# How do mutations change an antibody's modelled interface with CutA?

Target, the divalent-cation tolerance protein CutA from a Nitrososphaerota archaeon: MGPIPDLLTVSLWLVLTTIRRAKAAPLAKAAVKRRLAACGSISQVRSIYSWKRTLRDEAEALIIFKTTKEKVPQLRTFLEKEHPYETPEIIEVEVARVNAQYLSWVVESVAA

Starting antibody Fv: VH: EVQLVESGGGLVQPGGSLRLSCAASGFTVSESFMHWVRQAPGKGLEWVGAILGNMKMWNYADSVKGRFTISADTSKNTAYLQMNSLRAEDTAVYYCARFRIGPREPKKDYWGQGTLVTVSS VL: DIQMTQSPSSLSASVGDRVTITCRASQVVDNALAWYQQKPGKAPKLLIYAVSKLQSGVPSRFSGSGSGTDFTLTISSLQPEDFATYYCQQFSIFLLTFGQGTKVEIK

Predicted complex (target, then binder):
Amino acid sequence: MGPIPDLLTVSLWLVLTTIRRAKAAPLAKAAVKRRLAACGSISQVRSIYSWKRTLRDEAEALIIFKTTKEKVPQLRTFLEKEHPYETPEIIEVEVARVNAQYLSWVVESVAA
Amino acid sequence: EVQLVESGGGLVQPGGSLRLSCAASGFTVSESFMHWVRQAPGKGLEWVGAILGNMKMWNYADSVKGRFTISADTSKNTAYLQMNSLRAEDTAVYYCARFRIGPREPKKDYWGQGTLVTVSS
Amino acid sequence: DIQMTQSPSSLSASVGDRVTITCRASQVVDNALAWYQQKPGKAPKLLIYAVSKLQSGVPSRFSGSGSGTDFTLTISSLQPEDFATYYCQQFSIFLLTFGQGTKVEIK
């Protein structure tokens, strides 16, 4: 049995990734079904970046996963394995403050 | 559909021990926050503690820390309150409870009927 | 720890009266504030959650309000079945705290 975190140290984390629009929902559903995140919110974005001296302008989806600090490593590993891009964006953000009822729901949703 | 049934209360001497059970149906105990709340005769409600995920996360009121332990048995879908070093002021009706919270649904409470613990010489 | 203090400790009222019970937190709390009704020999019953949201099946004569440290339960026209003890309860991420209770008795 691994470490049991004290409820007093529980925090909300966001994990952000971008992906082709058609692939966003399946990836988010898989993460939530495996209880790696309580929620994966999907938004349409345009990604503008430079690659090999060419300006790219691409239609993508942004997934914002809501999860706990404890689950972030497993979610990272899942995304590294299952994300279709060669070098996927995986940005982990600690949330400074969240309302207590929402955090309680997130914690319960990823309990296994 | 959801039910919580406490058992195991009774008379115990100061310094003794007692284990209460909370048998649950209609949801999975090991994946839920499970709470214990007590009420001394003629007094108000006092939160005792909570557990989530079969000992993954827990907390207790200061008045019981070090003496009480909440646990769960997945195979029996049952939560437990182990009470050690009992004192007269631990005399109370003990309830188990589940407070279901979701961002898109109304809050829903489930309480057992309570079980009486009397700590007396 | 957050302390929840209710006022009054008890009150006497007649059927039809407007009843107001207050709850004060020792610190600012978010909207995770609930009100419970308890009758002798019974488990508490949730009336209001998130400060002002009425639980399903609870009559509309019950209402809740407040923010910060001060919260109020109001019964607009007291009915015979409303004679009970009322508790406020706040939820923090790691603790639940109940007020000491307010007993509403028939005059």

The site centres on the target helix around A100 to E108, with V10, R35 and A111 nearby. Antibody residues are marked heavy or light and numbered sequentially along each chain; unmarked residues belong to the target. All structures and outcomes here are computed rather than measured, so each verdict is a prediction. Every variant is built on the best design so far, called the baseline, and compared with it.

## 1. Heavy R98->G and I101->E, light F91->I

Heavy R98 forms a salt bridge with target E108, heavy I101 rests on Q101, and light F91 covers A100, Q101 and S104. What happens when all three change?

Prediction: The modelled interface deteriorates sharply, leaving no reliable pose. Glycine cannot keep the salt bridge, which probably matters, but any of the three mutations could contribute.

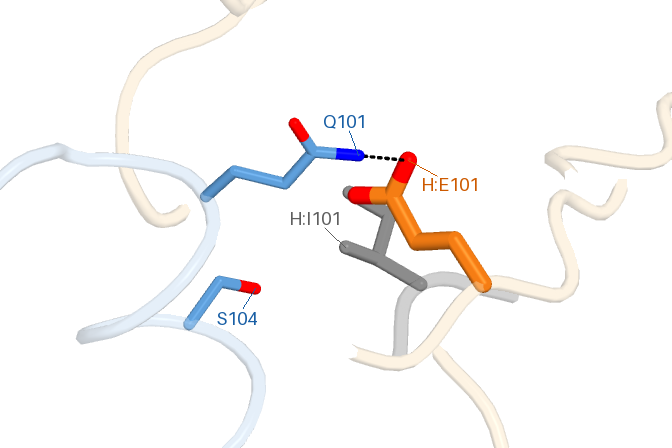
Heavy I101->E beside target Q101 and S104, with the old side chain gray, the new one orange and target residues blue. Each close-up shows one of several predicted models, with close polar atoms joined by dashes; the text counts only contacts that most of the models share.

## 2. Heavy I101->V, light A32->Y and F91->V

All three original residues touch target Q101. What if two shrink while light A32 grows?

Prediction: The interface deteriorates greatly, and the antibody cannot be placed with confidence. The valines may leave gaps, or the tyrosine may crowd the helix.

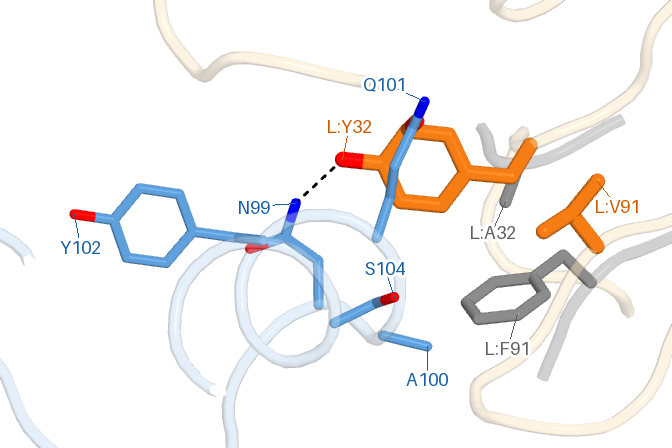
Light A32->Y and F91->V near target A100, Q101 and S104.

## 3. Heavy S32->V and M57->V, light F91->R

Heavy S32 grazes target E108, heavy M57 meets V10, and light F91 lies against the helix. How do two valines and an arginine fare?

Prediction: A large deterioration follows, with no dependable pose. Burying a charge where the phenyl ring sits is one plausible cost.

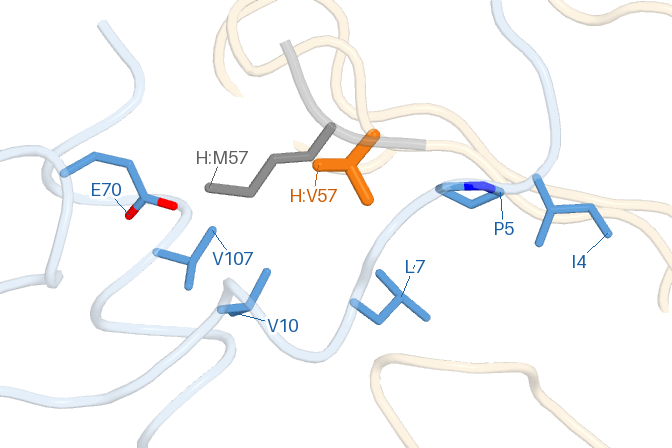
Heavy M57->V near target L7, V10 and V107.

## 4. Heavy F33->W and P103->M

Heavy F33 contacts target V107 and E108, with a backbone hydrogen bond to the latter, while heavy P103 meets Y102 and W105. What do larger residues do here?

Prediction: The modelled interface deteriorates severely and its geometry becomes uncertain. Tryptophan may be too bulky, and losing proline may loosen CDR-H3.

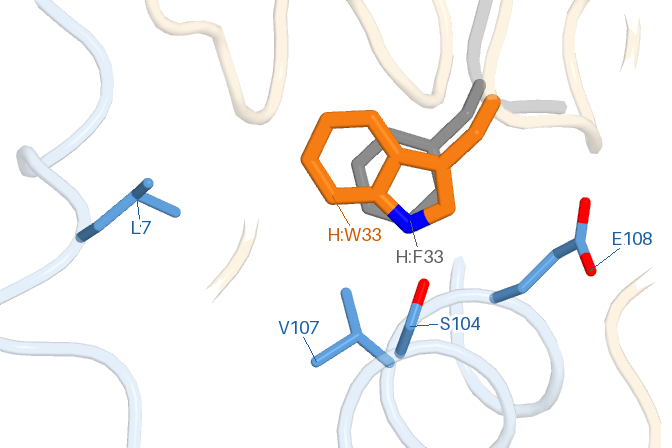
Heavy F33->W beside target S104, V107 and E108.

## 5. Heavy S32->E, light F94->E

Heavy S32 sits at the edge of target E108, and light F94 leans on V10. What if both become glutamate?

Prediction: The deterioration is large, and no convincing pose emerges. Repulsion from E108 or a charge beside nonpolar V10 could be responsible.

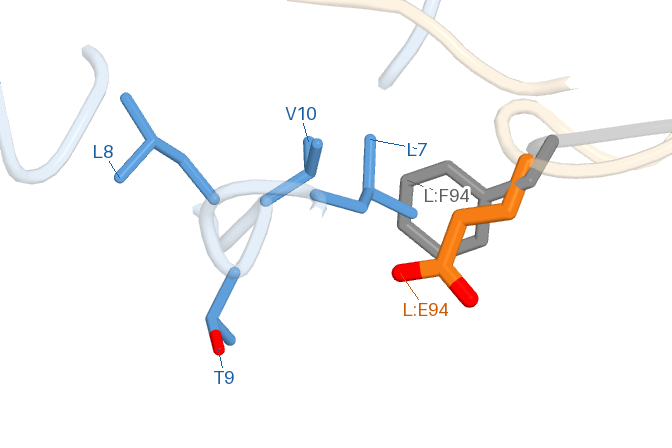
Light F94->E near target L7, L8 and V10.

## 6. Heavy K56->R and W58->R

Both residues brush target I4, and heavy W58 also skims P5. How does a pair of arginines compare?

Prediction: The interface holds about level, and the baseline stays. Heavy R58 settles against I4 while heavy R56 remains marginal, suggesting a tolerant rim.

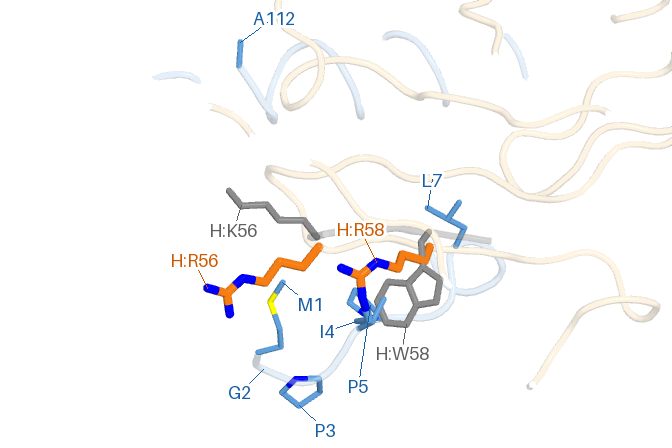
Heavy W58->R and K56->R near target P3, I4 and P5.

## 7. Heavy K56->L, light N31->F

Heavy K56 only just reaches target I4, as light N31 does Q101. What comes of making both hydrophobic?

Prediction: The modelled interface deteriorates. Heavy L56 has no lasting contact. Light F31 gains a backbone hydrogen bond to Q101, but light D30 loses its bond to the A100 backbone, possibly an unfavorable trade.

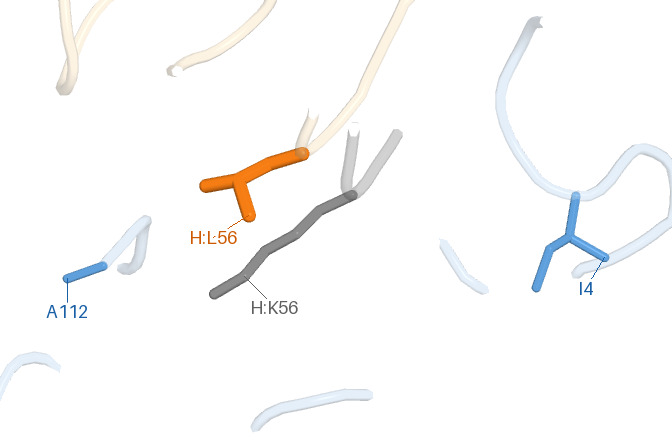
Heavy K56->L with target I4 and A112.

## 8. Heavy L52->Y and M55->K

Heavy L52 lies against target V107 and A111, whereas heavy M55 has no consistent partner. What if CDR-H2 takes on a ring and a charge?

Prediction: The interface deteriorates steeply. Without a trustworthy pose, contacts cannot show which mutation is responsible.

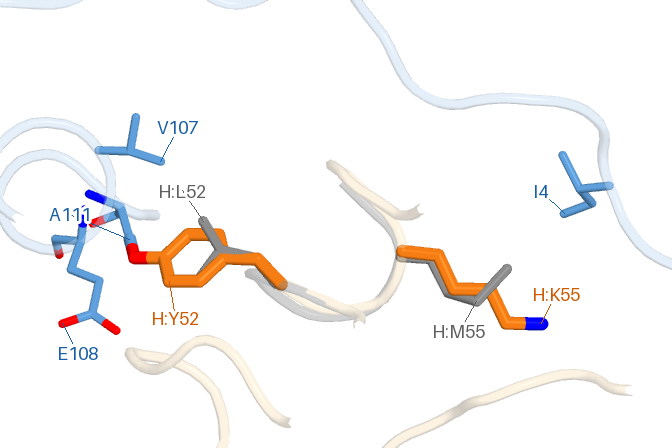
Heavy L52->Y and M55->K near target V107, E108 and A111.

## 9. Heavy L52->G, light F91->G

Heavy L52 covers target V107 and A111, and light F91 covers A100, Q101 and S104. What follows from removing both side chains?

Prediction: Severe deterioration follows, and the pose is unresolved. Lost packing at both ends of the helix is a likely cause.

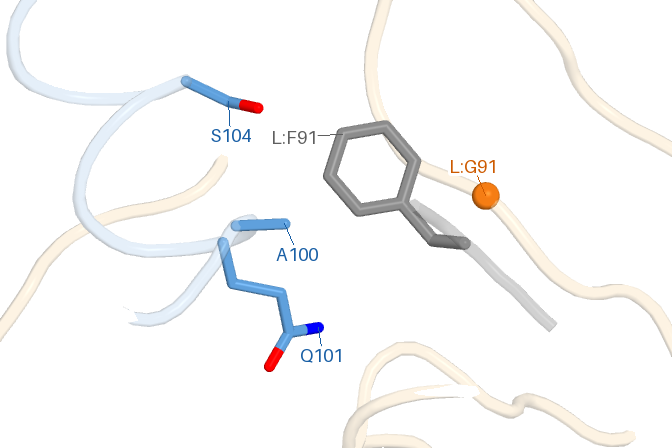
Light F91->G beside target A100, Q101 and S104.

## 10. Heavy P103->L, light S92->T and F94->L

Heavy P103 contacts target Y102 and W105, light S92 grazes A100, and light F94 meets V10. How do two leucines and a threonine fare?

Prediction: The modelled interface is essentially unchanged, so the baseline stands. Heavy L103 and light T92 keep the same partners, while light L94 shifts to L7. Neither the proline nor this phenyl ring seems indispensable.

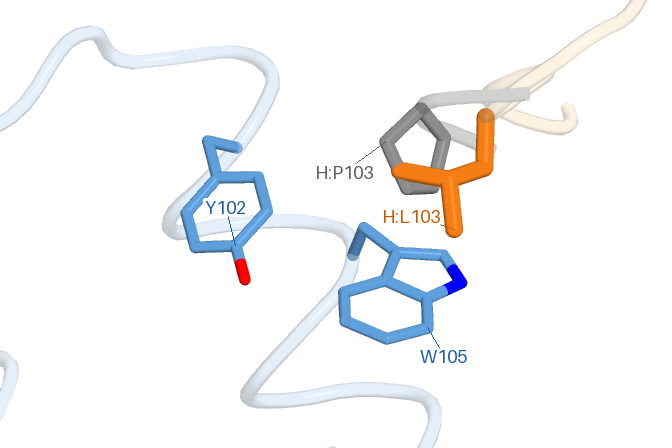
Heavy P103->L beside target Y102 and W105.

## 11. Heavy M57->L and I101->F

Heavy M57 rests on target V10, and heavy I101 on Q101. What do different hydrophobic shapes bring?

Prediction: The modelled interface improves, and both mutations enter the baseline. Heavy L57 keeps V10, while heavy F101 spans Q101 and S104. Elsewhere, heavy P103 loses Y102, light F91 loses Q101 and light F94 loses V10. The ring's wider coverage of the helix may outweigh these losses, though neither mutation is tested alone.

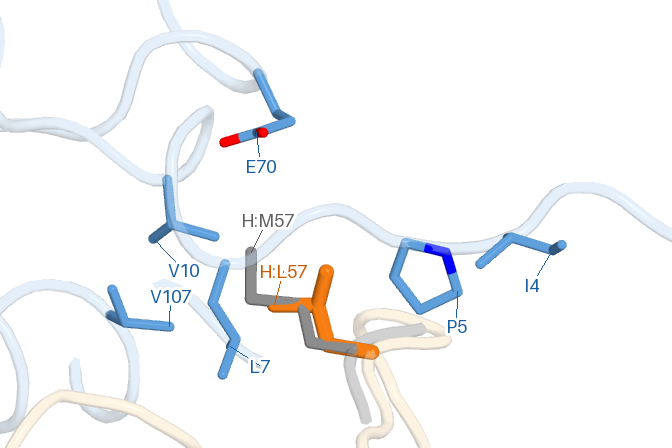
Heavy M57->L near target L7, V10 and V107.

## 12. Heavy F33->W, light F91->Y

Heavy F33 now contacts target S104, V107 and E108, and light F91 contacts A100 and S104. What if both stay aromatic but grow?

Prediction: The interface deteriorates drastically, with no credible pose. Heavy F33->W also appears in variant 4, hinting at limited room, but burying tyrosine's hydroxyl could be costly too.

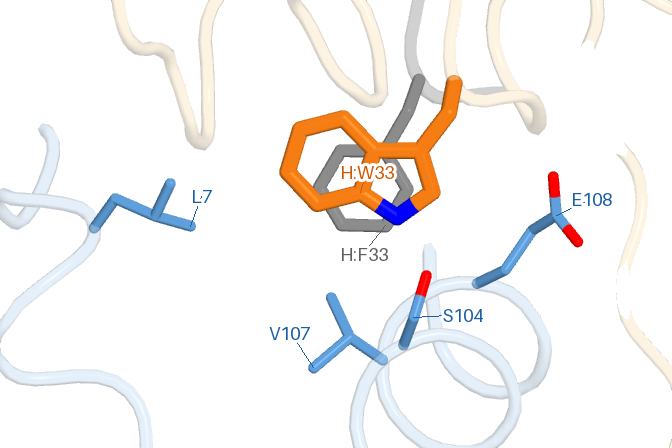
Heavy F33->W among target L7, S104, V107 and E108.

## 13. Heavy N59->Q, light D30->K

In this baseline, heavy N59 touches target L7 and light D30 has no stable contact. What do a longer amide and a reversed charge do?

Prediction: The modelled interface deteriorates. Heavy Q59 moves to P5, and light K30 lies near target R97, where like charges probably repel. Heavy P103 regains Y102, but heavy F33 loses S104 and light I93 loses V107.

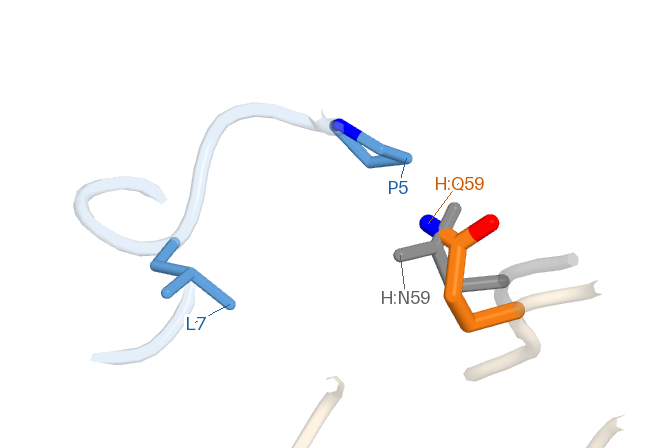
Heavy N59->Q beside target P5 and L7.

## 14. Heavy L52->Y and F101->Y, light I93->L

Heavy L52 meets target A111, heavy F101 covers Q101 and S104, and light I93 contacts L103 and V107. How do two tyrosines and a leucine compare?

Prediction: Together they make the interface deteriorate. Heavy Y52 spreads over V107, E108 and A111, hydrogen-bonding to the A111 backbone, while heavy N54 and heavy M55 lose A111. Heavy Y101 keeps its partners, and light L93 moves to L8. Despite added contacts elsewhere, displaced packing around the helix may be the cost.

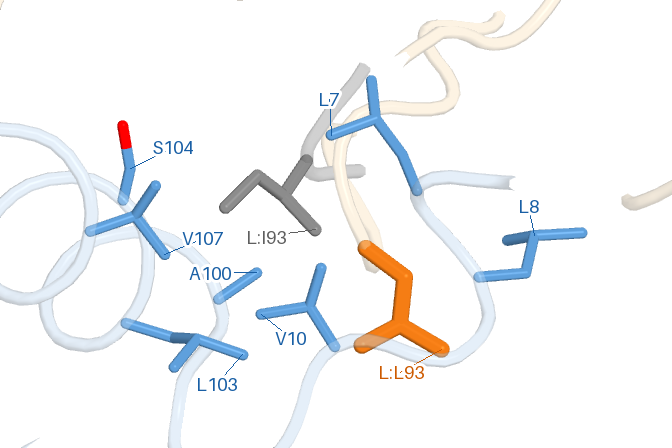
Light I93->L near target L8, L103 and V107.

## 15. Heavy W58->I, light I93->L and F94->G

Heavy W58 lies along target P3, I4 and P5, light I93 touches L103 and V107, and light F94 meets L7. What if leucine comes with the removal of both rings?

Prediction: The modelled interface improves, making this the baseline. Light L93 nestles among L7, V10, L103 and S104, while heavy I58 and light G94 only skim the target. Heavy F33 and heavy L57 gain L7, and heavy E31 recovers a salt bridge with R35. Since the same leucine sits differently in variant 14, removing bulk may be what lets it settle here.

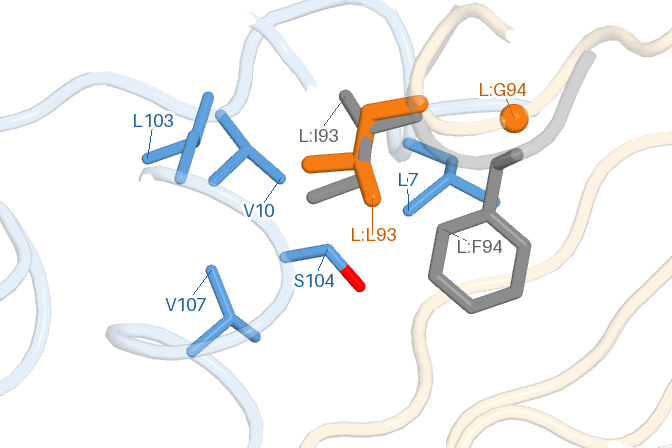
Light I93->L and F94->G near target L7, V10 and L103.

## 16. Heavy T28->I and G53->K

Neither original residue keeps in contact with the target. Does changing them matter?

Prediction: The interface improves, and both mutations are carried forward. Neither new residue has a steady target partner, so contacts do not explain the gain.

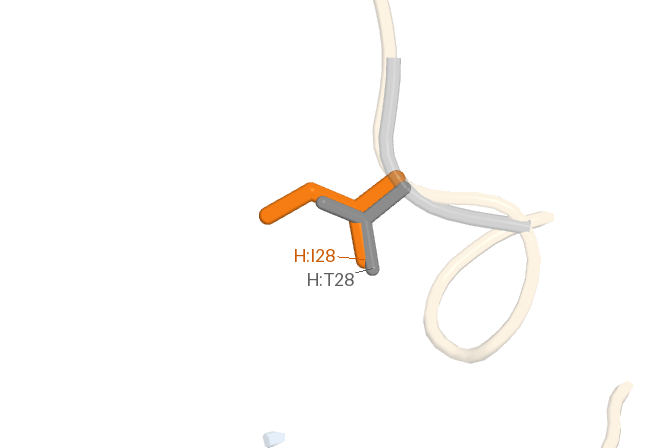
Heavy T28->I, with no target residue close enough to draw.

## 17. Heavy N54->W, light A32->L

Heavy N54 touches target A111 and A112 and hydrogen-bonds to the A111 backbone, while light A32 meets Q101. What does added bulk do?

Prediction: The modelled interface deteriorates sharply. Heavy W54 reaches K71, V107, V110 and A111, bonding to the V107 backbone instead, and light L32 adds A100. Heavy L52 and heavy M55 both lose A111, suggesting that the bulk displaces useful neighbors.

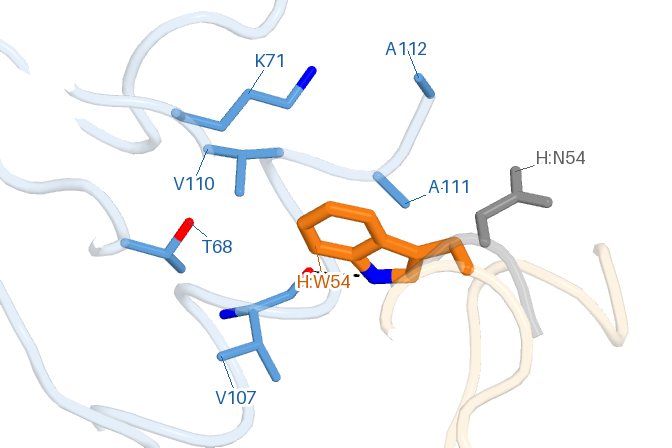
Heavy N54->W near target K71, V107, V110 and A111.

## 18. Heavy F101->L, light F91->W

Both phenylalanines contact target Q101 and S104, and light F91 also covers A100. What if one shrinks and the other grows?

Prediction: The interface deteriorates, and the baseline stays. Light W91 keeps the same partners, but heavy L101 loses S104. Reduced helix coverage is a plausible reason, though tryptophan may also fit less well.

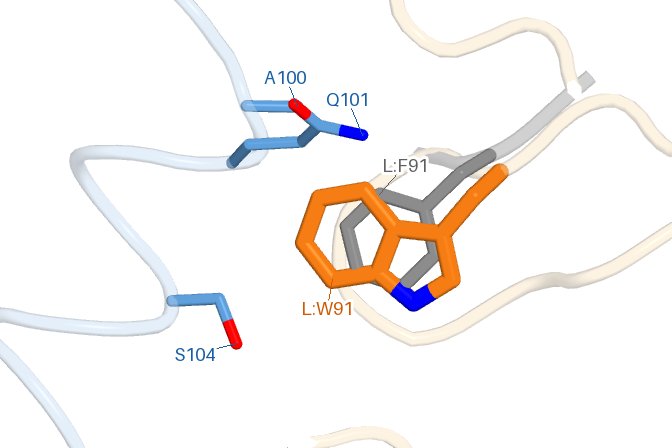
Light F91->W beside target A100, Q101 and S104.

## Which design comes out best?

Variant 16 does, with a confidently modelled interface that is greatly improved over the start. It carries heavy T28->I, G53->K, M57->L, W58->I and I101->F, plus light I93->L and F94->G.

Final design: VH: EVQLVESGGGLVQPGGSLRLSCAASGFIVSESFMHWVRQAPGKGLEWVGAILKNMKLINYADSVKGRFTISADTSKNTAYLQMNSLRAEDTAVYYCARFRFGPREPKKDYWGQGTLVTVSS VL: DIQMTQSPSSLSASVGDRVTITCRASQVVDNALAWYQQKPGKAPKLLIYAVSKLQSGVPSRFSGSGSGTDFTLTISSLQPEDFATYYCQQFSLGLLTFGQGTKVEIK

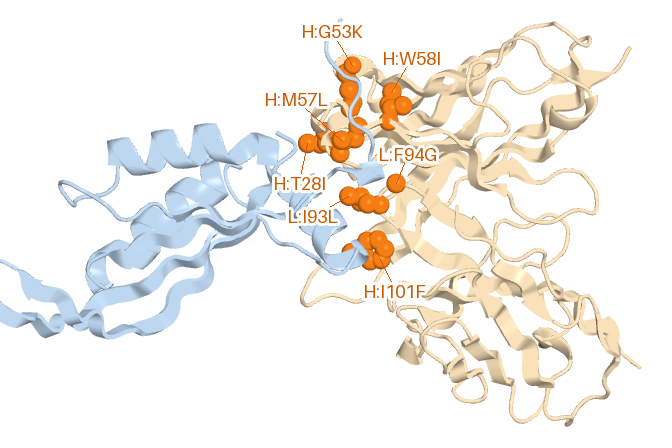
The final complex, with the target pale blue, the antibody pale orange and side chains that differ from the start as orange spheres.

## What does this target want from a binder?

The predictions favor phenylalanines along the target helix: light F91 and heavy F101 over Q101 and S104, and heavy F33 over V107 and E108. Leucines suit the adjoining nonpolar surface, with light L93 on V10 and L103, heavy L57 on L7 and V10, and heavy L52 on V107 and A111. Complementary charges pair heavy R98 with E108 and heavy E31 with R35. Compact, polar heavy N54 bonds to the A111 backbone, with heavy M55 packed alongside.

Because mutations always come in groups, individual preferences remain inferences. The predictions disfavor variants that replace light F91, enlarge heavy F33, heavy L52 or heavy N54, or put like charges near target E108 or R97. The rings of heavy W58 and light F94 appear dispensable. Overall, the models favor side chains that fit beside their neighbors over larger ones that gain contacts by displacing them.